Single-residue variants of a nanobody against a DUF3052 domain-containing protein

The target, a DUF3052 domain-containing protein: MSVISKLQIKPGQSVVVLGKPDDVQLEIEAAGDAAAADAVLAFVTTSGDLLGTDAQAALAAARRDALAWVAYPKGGKLGTDLNRDTLAAALSERGVRPVRQVAIDDTWSALRFRPGD

The starting binder, a 124-residue nanobody: QVQLQESGGGLVQAGGSLRLSCTTSGFTSSRGLLSWFRQAPGEEREFVGEILWLAGVPRYADSVKGRFTISRDNAKNTFYLQMNSLKTEDTAVYYCARENWSLGATGPDGYDPWGQGTQVTVSS

Backbone model:
């Protein structure tokens, strides 16, 4: 299953990818403005990155119920202090809720967020 | 009802230090993102810094980085602004506020509720 299919991105939807490391290969034609995109995928490495502009763009997408994904390193890789549970808890206090997790590759997972109740 | 109240303002000489407190109450869920703003006479409210309550992650305006520190105390339901190396330019009313993501706005318009404010005056 392709990464695009795992991320639930349909043909014709606009996608913005933020903060992607050079060594991550995504076969996604990213284009456009994050504020208007159908899908936003933001890469964060540590909890400090959660207050940055890339994470805020993903939060804004989640709040308007676009396809909002936040990618984080698996298993403490890259020196991260994040895992699924800590990422979910931190962003849940900002008006969104986690709904799905997928693996991007051996290093990165992504967590999807939707509007909180 | 969610409420925020600042305390600890006052008069201090330039180069001095002051700690502001913002006591929080009435939360039925996470406190979320809590921020400090300041407003000098005739100016708009200016972001100073913020903390993501559960994660304990702070962020600061460039003008105060290295001089101001934000922390929180879960047991006291309070977060703090420690201000060191104060300058006369830091003179303002300081407000604490909570991000209200349902307002859909950026800057000060995205915050509700606000505290009443506490005056900080830095004399030369």
């Amino acid at each position: 299953m392709s990464v695009i299919s795992k991320l639930q991105i349909k043909p014709g939807q606009s996608v913005v990818v933020l903060g992607k490391p050079d060594d991550v290969q995504l076969e996604i034609e990213a284009a456009g403005d994050a504020a208007a995109a159908d899908a936003v995928l933001a890469f964060v490495t540590t909890s400090g990155d959660l207050l940055g502009t890339d994470a805020q763009a993903a939060l804004a997408a989640a709040r308007r119920d676009a396809l909002a994904w936040v990618a984080y390193p698996k298993g403490g890789k890259l020196g991260t202090d994040l895992n699924r549970d800590t990422l979910a808890a931190a962003l849940s206090e900002r008006g969104v809720r986690p709904v799905r997790q997928v693996a991007i590759d051996d290093t990165w997972s992504a967590l999807r967020f939707r509007p909180g109740d | 009802q969610v409420q925020l109240q600042e305390s600890g303002g006052g008069l201090v000489q330039a180069g001095g230090s002051l700690r502001l407190s913002c006591t929080t109450s009435g939360f039925t869920s996470s406190r979320g993102l809590l921020s400090w703003f300041r407003q000098a006479p005739g100016e708009e409210r200016e972001f100073v810094g913020e903390i993501l309550w559960l994660a304990g992650v702070p962020r600061y305006a460039d003008s105060v980085k290295g001089r101001f520190t934000i922390s929180r105390d879960n047991a006291k339901n309070t977060f703090y602004l420690q201000m060191n190396s104060l300058k006369t330019e830091d003179t303002a009313v300081y407000y604490c506020a909570r991000e209200n993501w349902s307002l859909g706005a950026t800057g000060p318009d995205g915050y509700d509720p606000w505290g009443q404010g506490t005056q900080v005056t830095v004399s030369s």

The site is mostly helical and combines target Leu51 with the charged Arg63, Glu93 and Arg94. At the start, binder Leu52, Val57 and Arg59 in the CDR2 loop gather around target Leu51, while binder Ser30 in CDR1 meets target Glu93. From CDR3, binder Glu99 and Trp101 contact the two target arginines. Numbering is sequential along each chain and follows no antibody scheme. All structures and binding outcomes here come from a structure prediction model, and none is measured experimentally.

Round 1 puts isoleucine in place of Glu50 in CDR2, and by the model the variant is far less likely to bind than the start. The glutamate only grazes target Leu51, yet with isoleucine the nanobody has no reliable placement. So slight a contact does not explain the loss, and the edit is dropped.

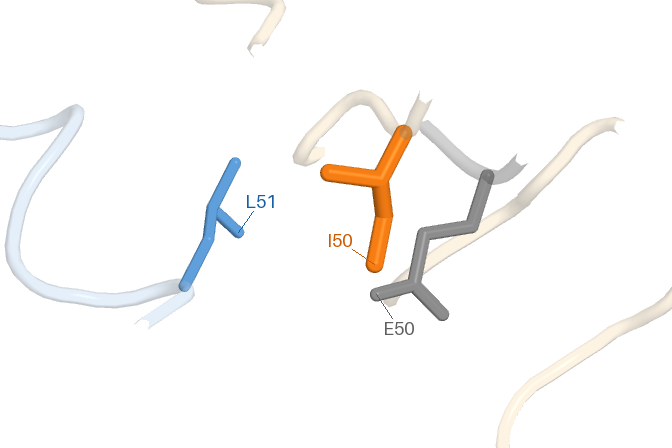
Isoleucine in place of binder Glu50 near target Leu51, with the old side chain gray, the new one orange and the target blue. The close-ups each come from a single predicted structure, whose polar contacts are dashed; some don't hold up in repeat predictions, and the text doesn't count them.

In round 2, arginine in place of Ser102 in CDR3 makes predicted binding more likely. Serine has no stable partner, whereas arginine hydrogen-bonds to the backbone of target Asp117, probably thanks to its longer reach. CDR2 also gains contacts with target Gly48, Leu50 and Ala89. This becomes the best design so far, and each later round edits, and is compared with, whichever design then holds that place.

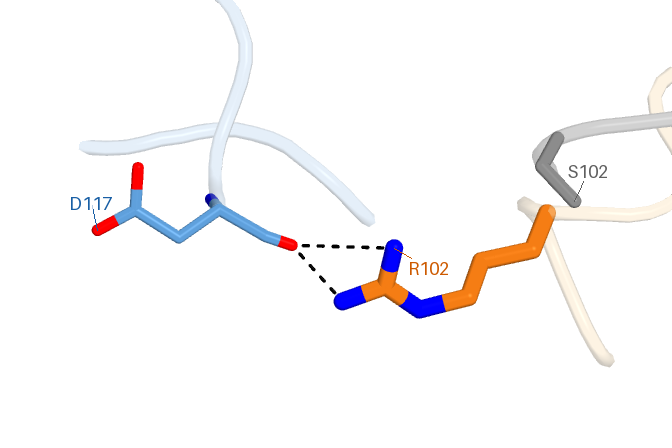
Arginine in place of binder Ser102, with target Asp117.

With arginine in place of Ser30 in CDR1, the round 3 variant is more likely to bind, by the model. Serine rests against target Glu93, while arginine holds no consistent contact in this structure. Elsewhere, the backbone of binder Gly32 gains a hydrogen bond to target Glu93 and binder Glu50 settles against target Leu51, though the CDR2 contacts added in round 2 disappear. The benefit may be indirect. Arg30 is carried forward.

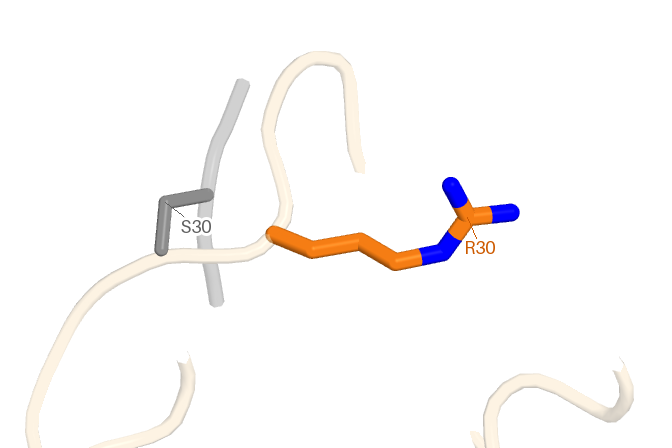
Arginine in place of binder Ser30, with the earlier binder superimposed on the new pose.

Round 4 places glutamine in place of Glu99 in CDR3, and the model finds binding far less likely. Glutamate forms salt bridges with target Arg63 and Arg94, and the glutamine variant yields no dependable complex. Because glutamine is similar in size but neutral, the negative charge is probably what matters. Glu99 stays.

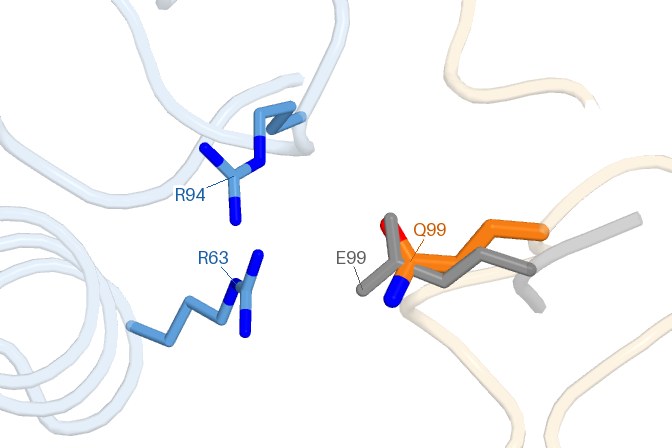
Glutamine in place of binder Glu99, with target Arg63 and Arg94.

Threonine in place of Pro58 in CDR2, in round 5, raises the predicted likelihood of binding. Both residues merely brush target Leu51, but their neighbours rearrange. Binder Leu54 and Val57 regain target Ala89 and Gly48, respectively, while other contacts lapse, including a hydrogen bond from the binder's Trp53 backbone to target Glu93. Removing proline's rigid ring may let the loop settle differently. Thr58 joins the best design so far.

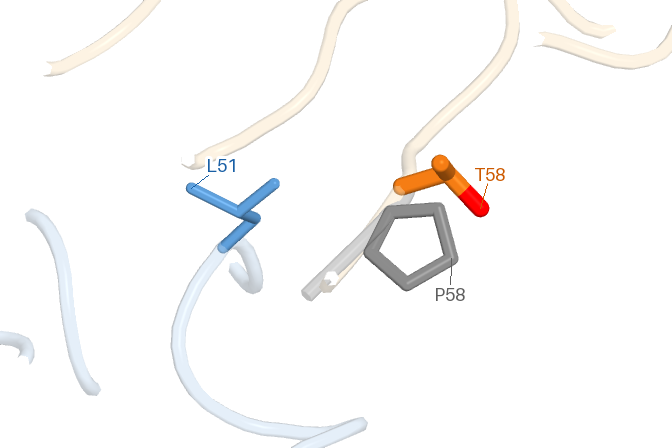
Threonine in place of binder Pro58, with target Leu51.

Round 6 tests tyrosine in place of Val57 in CDR2, leaving the nanobody about as likely to bind, by the model. Valine lies against target Ser47, Gly48 and Leu51, whereas the larger ring keeps Ser47 and reaches target Leu50 and Ala90. The loop's backbone gains hydrogen bonds to target Glu93, but binder Leu54 leaves target Ala89. These exchanges appear to cancel, and valine is retained.

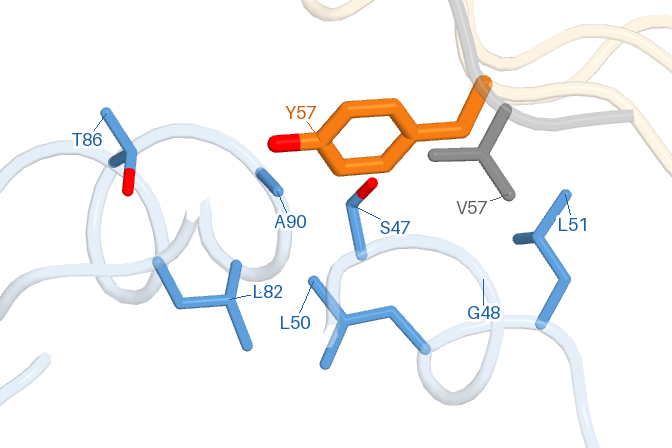
Tyrosine in place of binder Val57, with target residues including Ser47, Gly48, Leu50, Leu51 and Ala90.

In round 7, tyrosine in place of Gly32 in CDR1 makes binding less likely in the model. The glycine backbone hydrogen-bonds to target Glu93, which tyrosine hardly contacts. Binder Arg31 and Trp53 pick up that glutamate, but CDR2 loses target Gly48 and Ala89. A bulky ring may prevent the close approach that glycine allows. The edit is set aside.

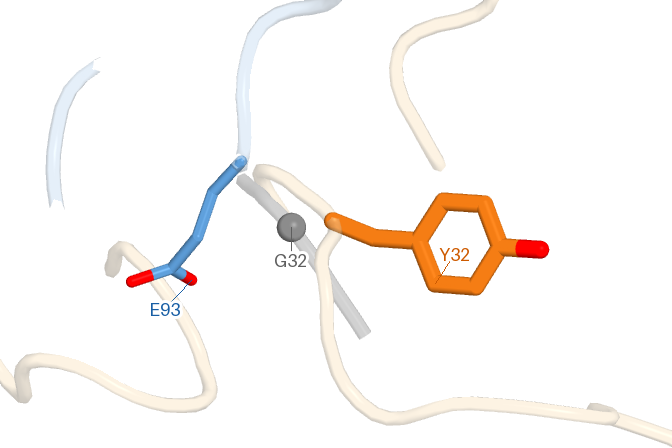
Tyrosine in place of binder Gly32, with target Glu93.

The round 8 variant, with tryptophan in place of Arg59 in CDR2, is predicted to be far less likely to bind. Arginine both lies along target Leu51 and hydrogen-bonds to its backbone. Tryptophan keeps only the packing, and binder Leu33 also loses target Arg94. The position seems to suit a long, flexible hydrogen-bond donor, and arginine remains.

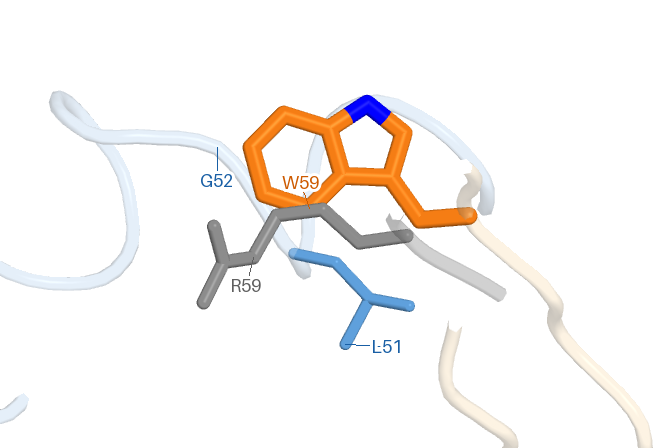
Tryptophan in place of binder Arg59, with target Leu51 and Gly52.

Round 9 introduces proline in place of Glu99, and binding is far less likely, by the model. The salt bridges to target Arg63 and Arg94 give way to an uncertain pose. Proline may distort CDR3, but the missing charge, shared with glutamine, is the simpler explanation. The edit is discarded.

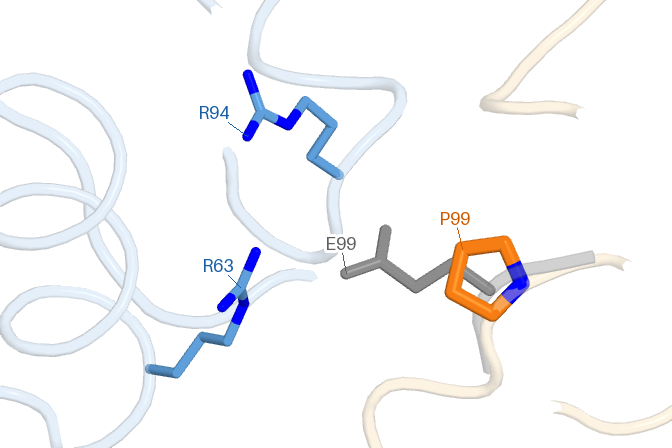
Proline in place of binder Glu99, with target Arg63 and Arg94.

Leucine in place of Glu99, in round 10, leaves predicted binding far less likely, and is not kept. Leucine could in principle mimic the glutamate's packing against target Arg94, but it cannot form salt bridges, and no convincing complex emerges. Polar, cyclic and hydrophobic replacements thus all point to a need for negative charge.

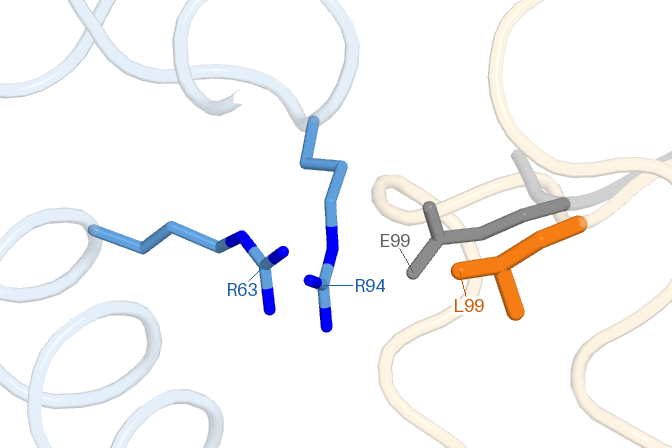
Leucine in place of binder Glu99, with target Arg63 and Arg94.

Round 11 puts glutamate in place of Leu33 in CDR1, and the model rates the variant far less likely to bind. Leucine nestles against target Leu51 and Arg94, whereas the glutamate variant cannot be placed with confidence. Despite the nearby arginine, burying a charge beside a leucine is probably costly. Leu33 is retained.

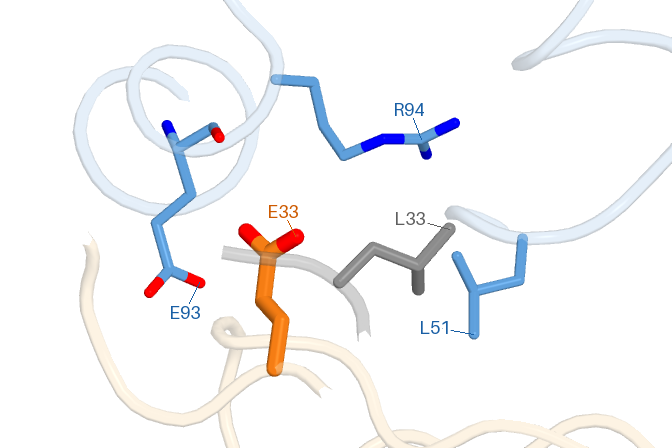
Glutamate in place of binder Leu33, overlaid on the earlier design's pose, with target Leu51, Glu93 and Arg94.

With glutamate in place of Trp101 in CDR3, the round 12 nanobody is far less likely to bind, by the model. Both side chains touch target Arg94 and Gly95, so their partners alone do not explain the result. Glutamate presumably cannot match the broad aromatic face that tryptophan offers an arginine. Binder Leu33 and Leu54 also lose target Arg94 and Ala89, respectively. Tryptophan stays.

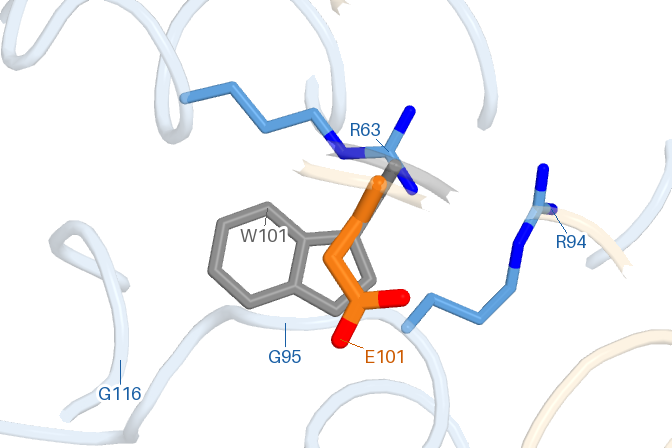
Glutamate in place of binder Trp101, with target Arg63, Arg94, Gly95 and Gly116.

In round 13, glycine in place of Leu33 makes modelled binding far less likely. The packing against target Leu51 and Arg94 vanishes, and glycine makes no lasting contact of its own. Together with round 11, this suggests that the position needs nonpolar bulk, and that simply avoiding charge is not enough. The edit is dropped.

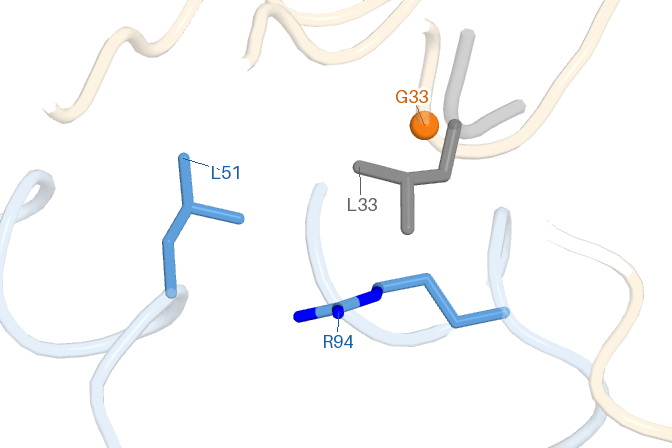
Glycine in place of binder Leu33, with target Leu51 and Arg94.

Round 14 tests leucine in place of Ala55 in CDR2, and the model finds the variant more likely to bind. Alanine only skims target Ala90 and Glu93, while leucine sits against Ala90. This hydrophobic contact apparently outweighs the loss of binder Leu52's packing against both target residues and of binder Leu54's backbone hydrogen bond to target Glu93. Leu55 enters the best design so far.

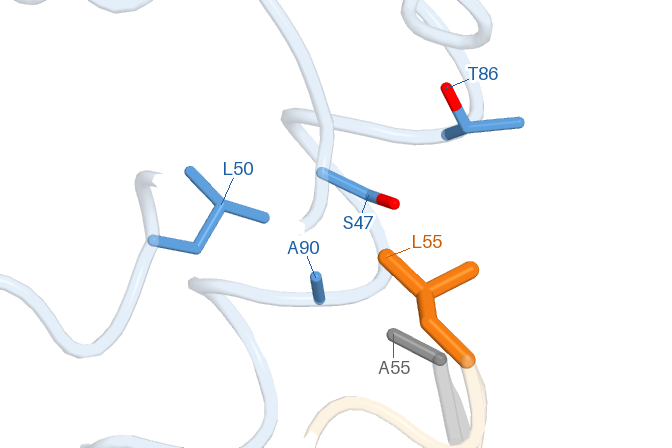
Leucine in place of binder Ala55, with target Ser47, Leu50, Thr86 and Ala90.

Alanine in place of Glu50, in round 15, gives a nanobody far less likely to bind, by the model. Glutamate by now leans on target Leu51, which alanine scarcely reaches, and the edit also costs binder Leu33 its contact with target Arg94. Since the larger isoleucine fares poorly too, the carboxylate may help organize the binder's own loops, although the contacts do not establish this. Glu50 remains.

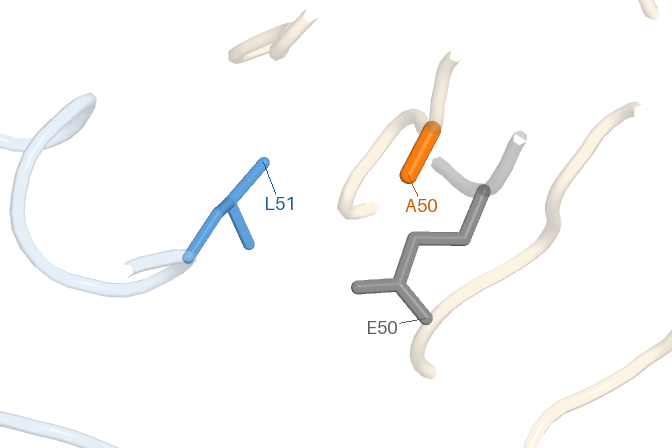
Alanine in place of binder Glu50, with target Leu51.

Round 16 puts isoleucine in place of Leu54 in CDR2, and the predicted likelihood of binding is essentially unchanged. Leucine contacts target Ala89, and isoleucine adds target Ala90 and Glu93. However, binder Glu50 and Val57 lose target Leu51 and Gly48, respectively. The trade appears even, and leucine is kept.

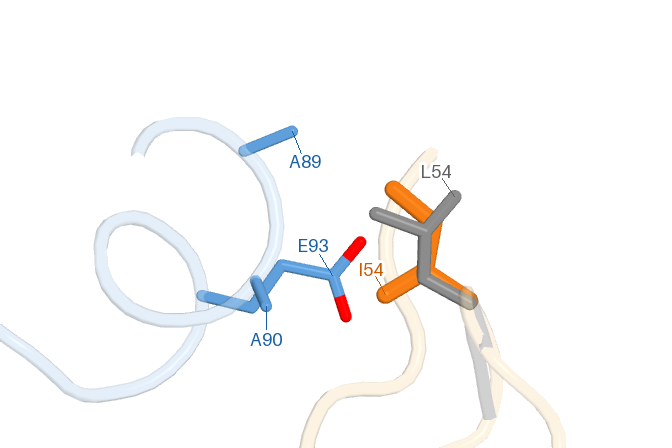
Isoleucine in place of binder Leu54, with target Ala89, Ala90 and Glu93.

The best design overall is that of round 14, carrying Arg30, Leu55, Thr58 and Arg102. By the model it is far more likely to bind than the start, and its interface is predicted with confidence.

Its sequence: QVQLQESGGGLVQAGGSLRLSCTTSGFTSRRGLLSWFRQAPGEEREFVGEILWLLGVTRYADSVKGRFTISRDNAKNTFYLQMNSLKTEDTAVYYCARENWRLGATGPDGYDPWGQGTQVTVSS

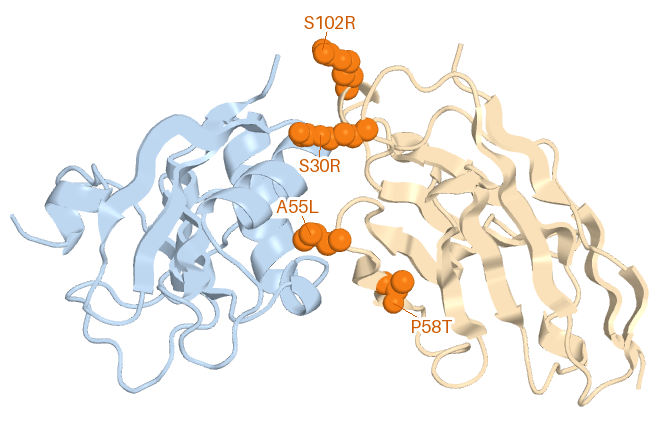
The whole final complex, with the target pale blue, the binder pale orange and the side chains that differ from the start as orange spheres.

Against this target, the predictions favor a negative charge at binder position 99, paired with target Arg63 and Arg94. They also favor packing around target Arg94, with a large aromatic residue at binder position 101 and a hydrophobic one at 33. Beside target Leu51, they favor binder Glu50 and the hydrogen-bonding Arg59. These five positions appear to carry the interface, since every replacement tried there makes predicted binding far less likely.

Around that core, the predictions favor binder Arg102 reaching the backbone of target Asp117, binder Leu55 covering target Ala90, and threonine over proline at binder position 58. They also prefer binder Arg30, which forms a salt bridge with target Glu93 in the final complex, though not when first introduced. Binder positions 54 and 57 accept isoleucine and tyrosine, respectively, without clear gain. The binder edits they disfavor are those that neutralize Glu50 or Glu99, shrink or charge Leu33, trade Trp101's ring for an acid, remove Arg59's hydrogen bond, or add bulk at Gly32.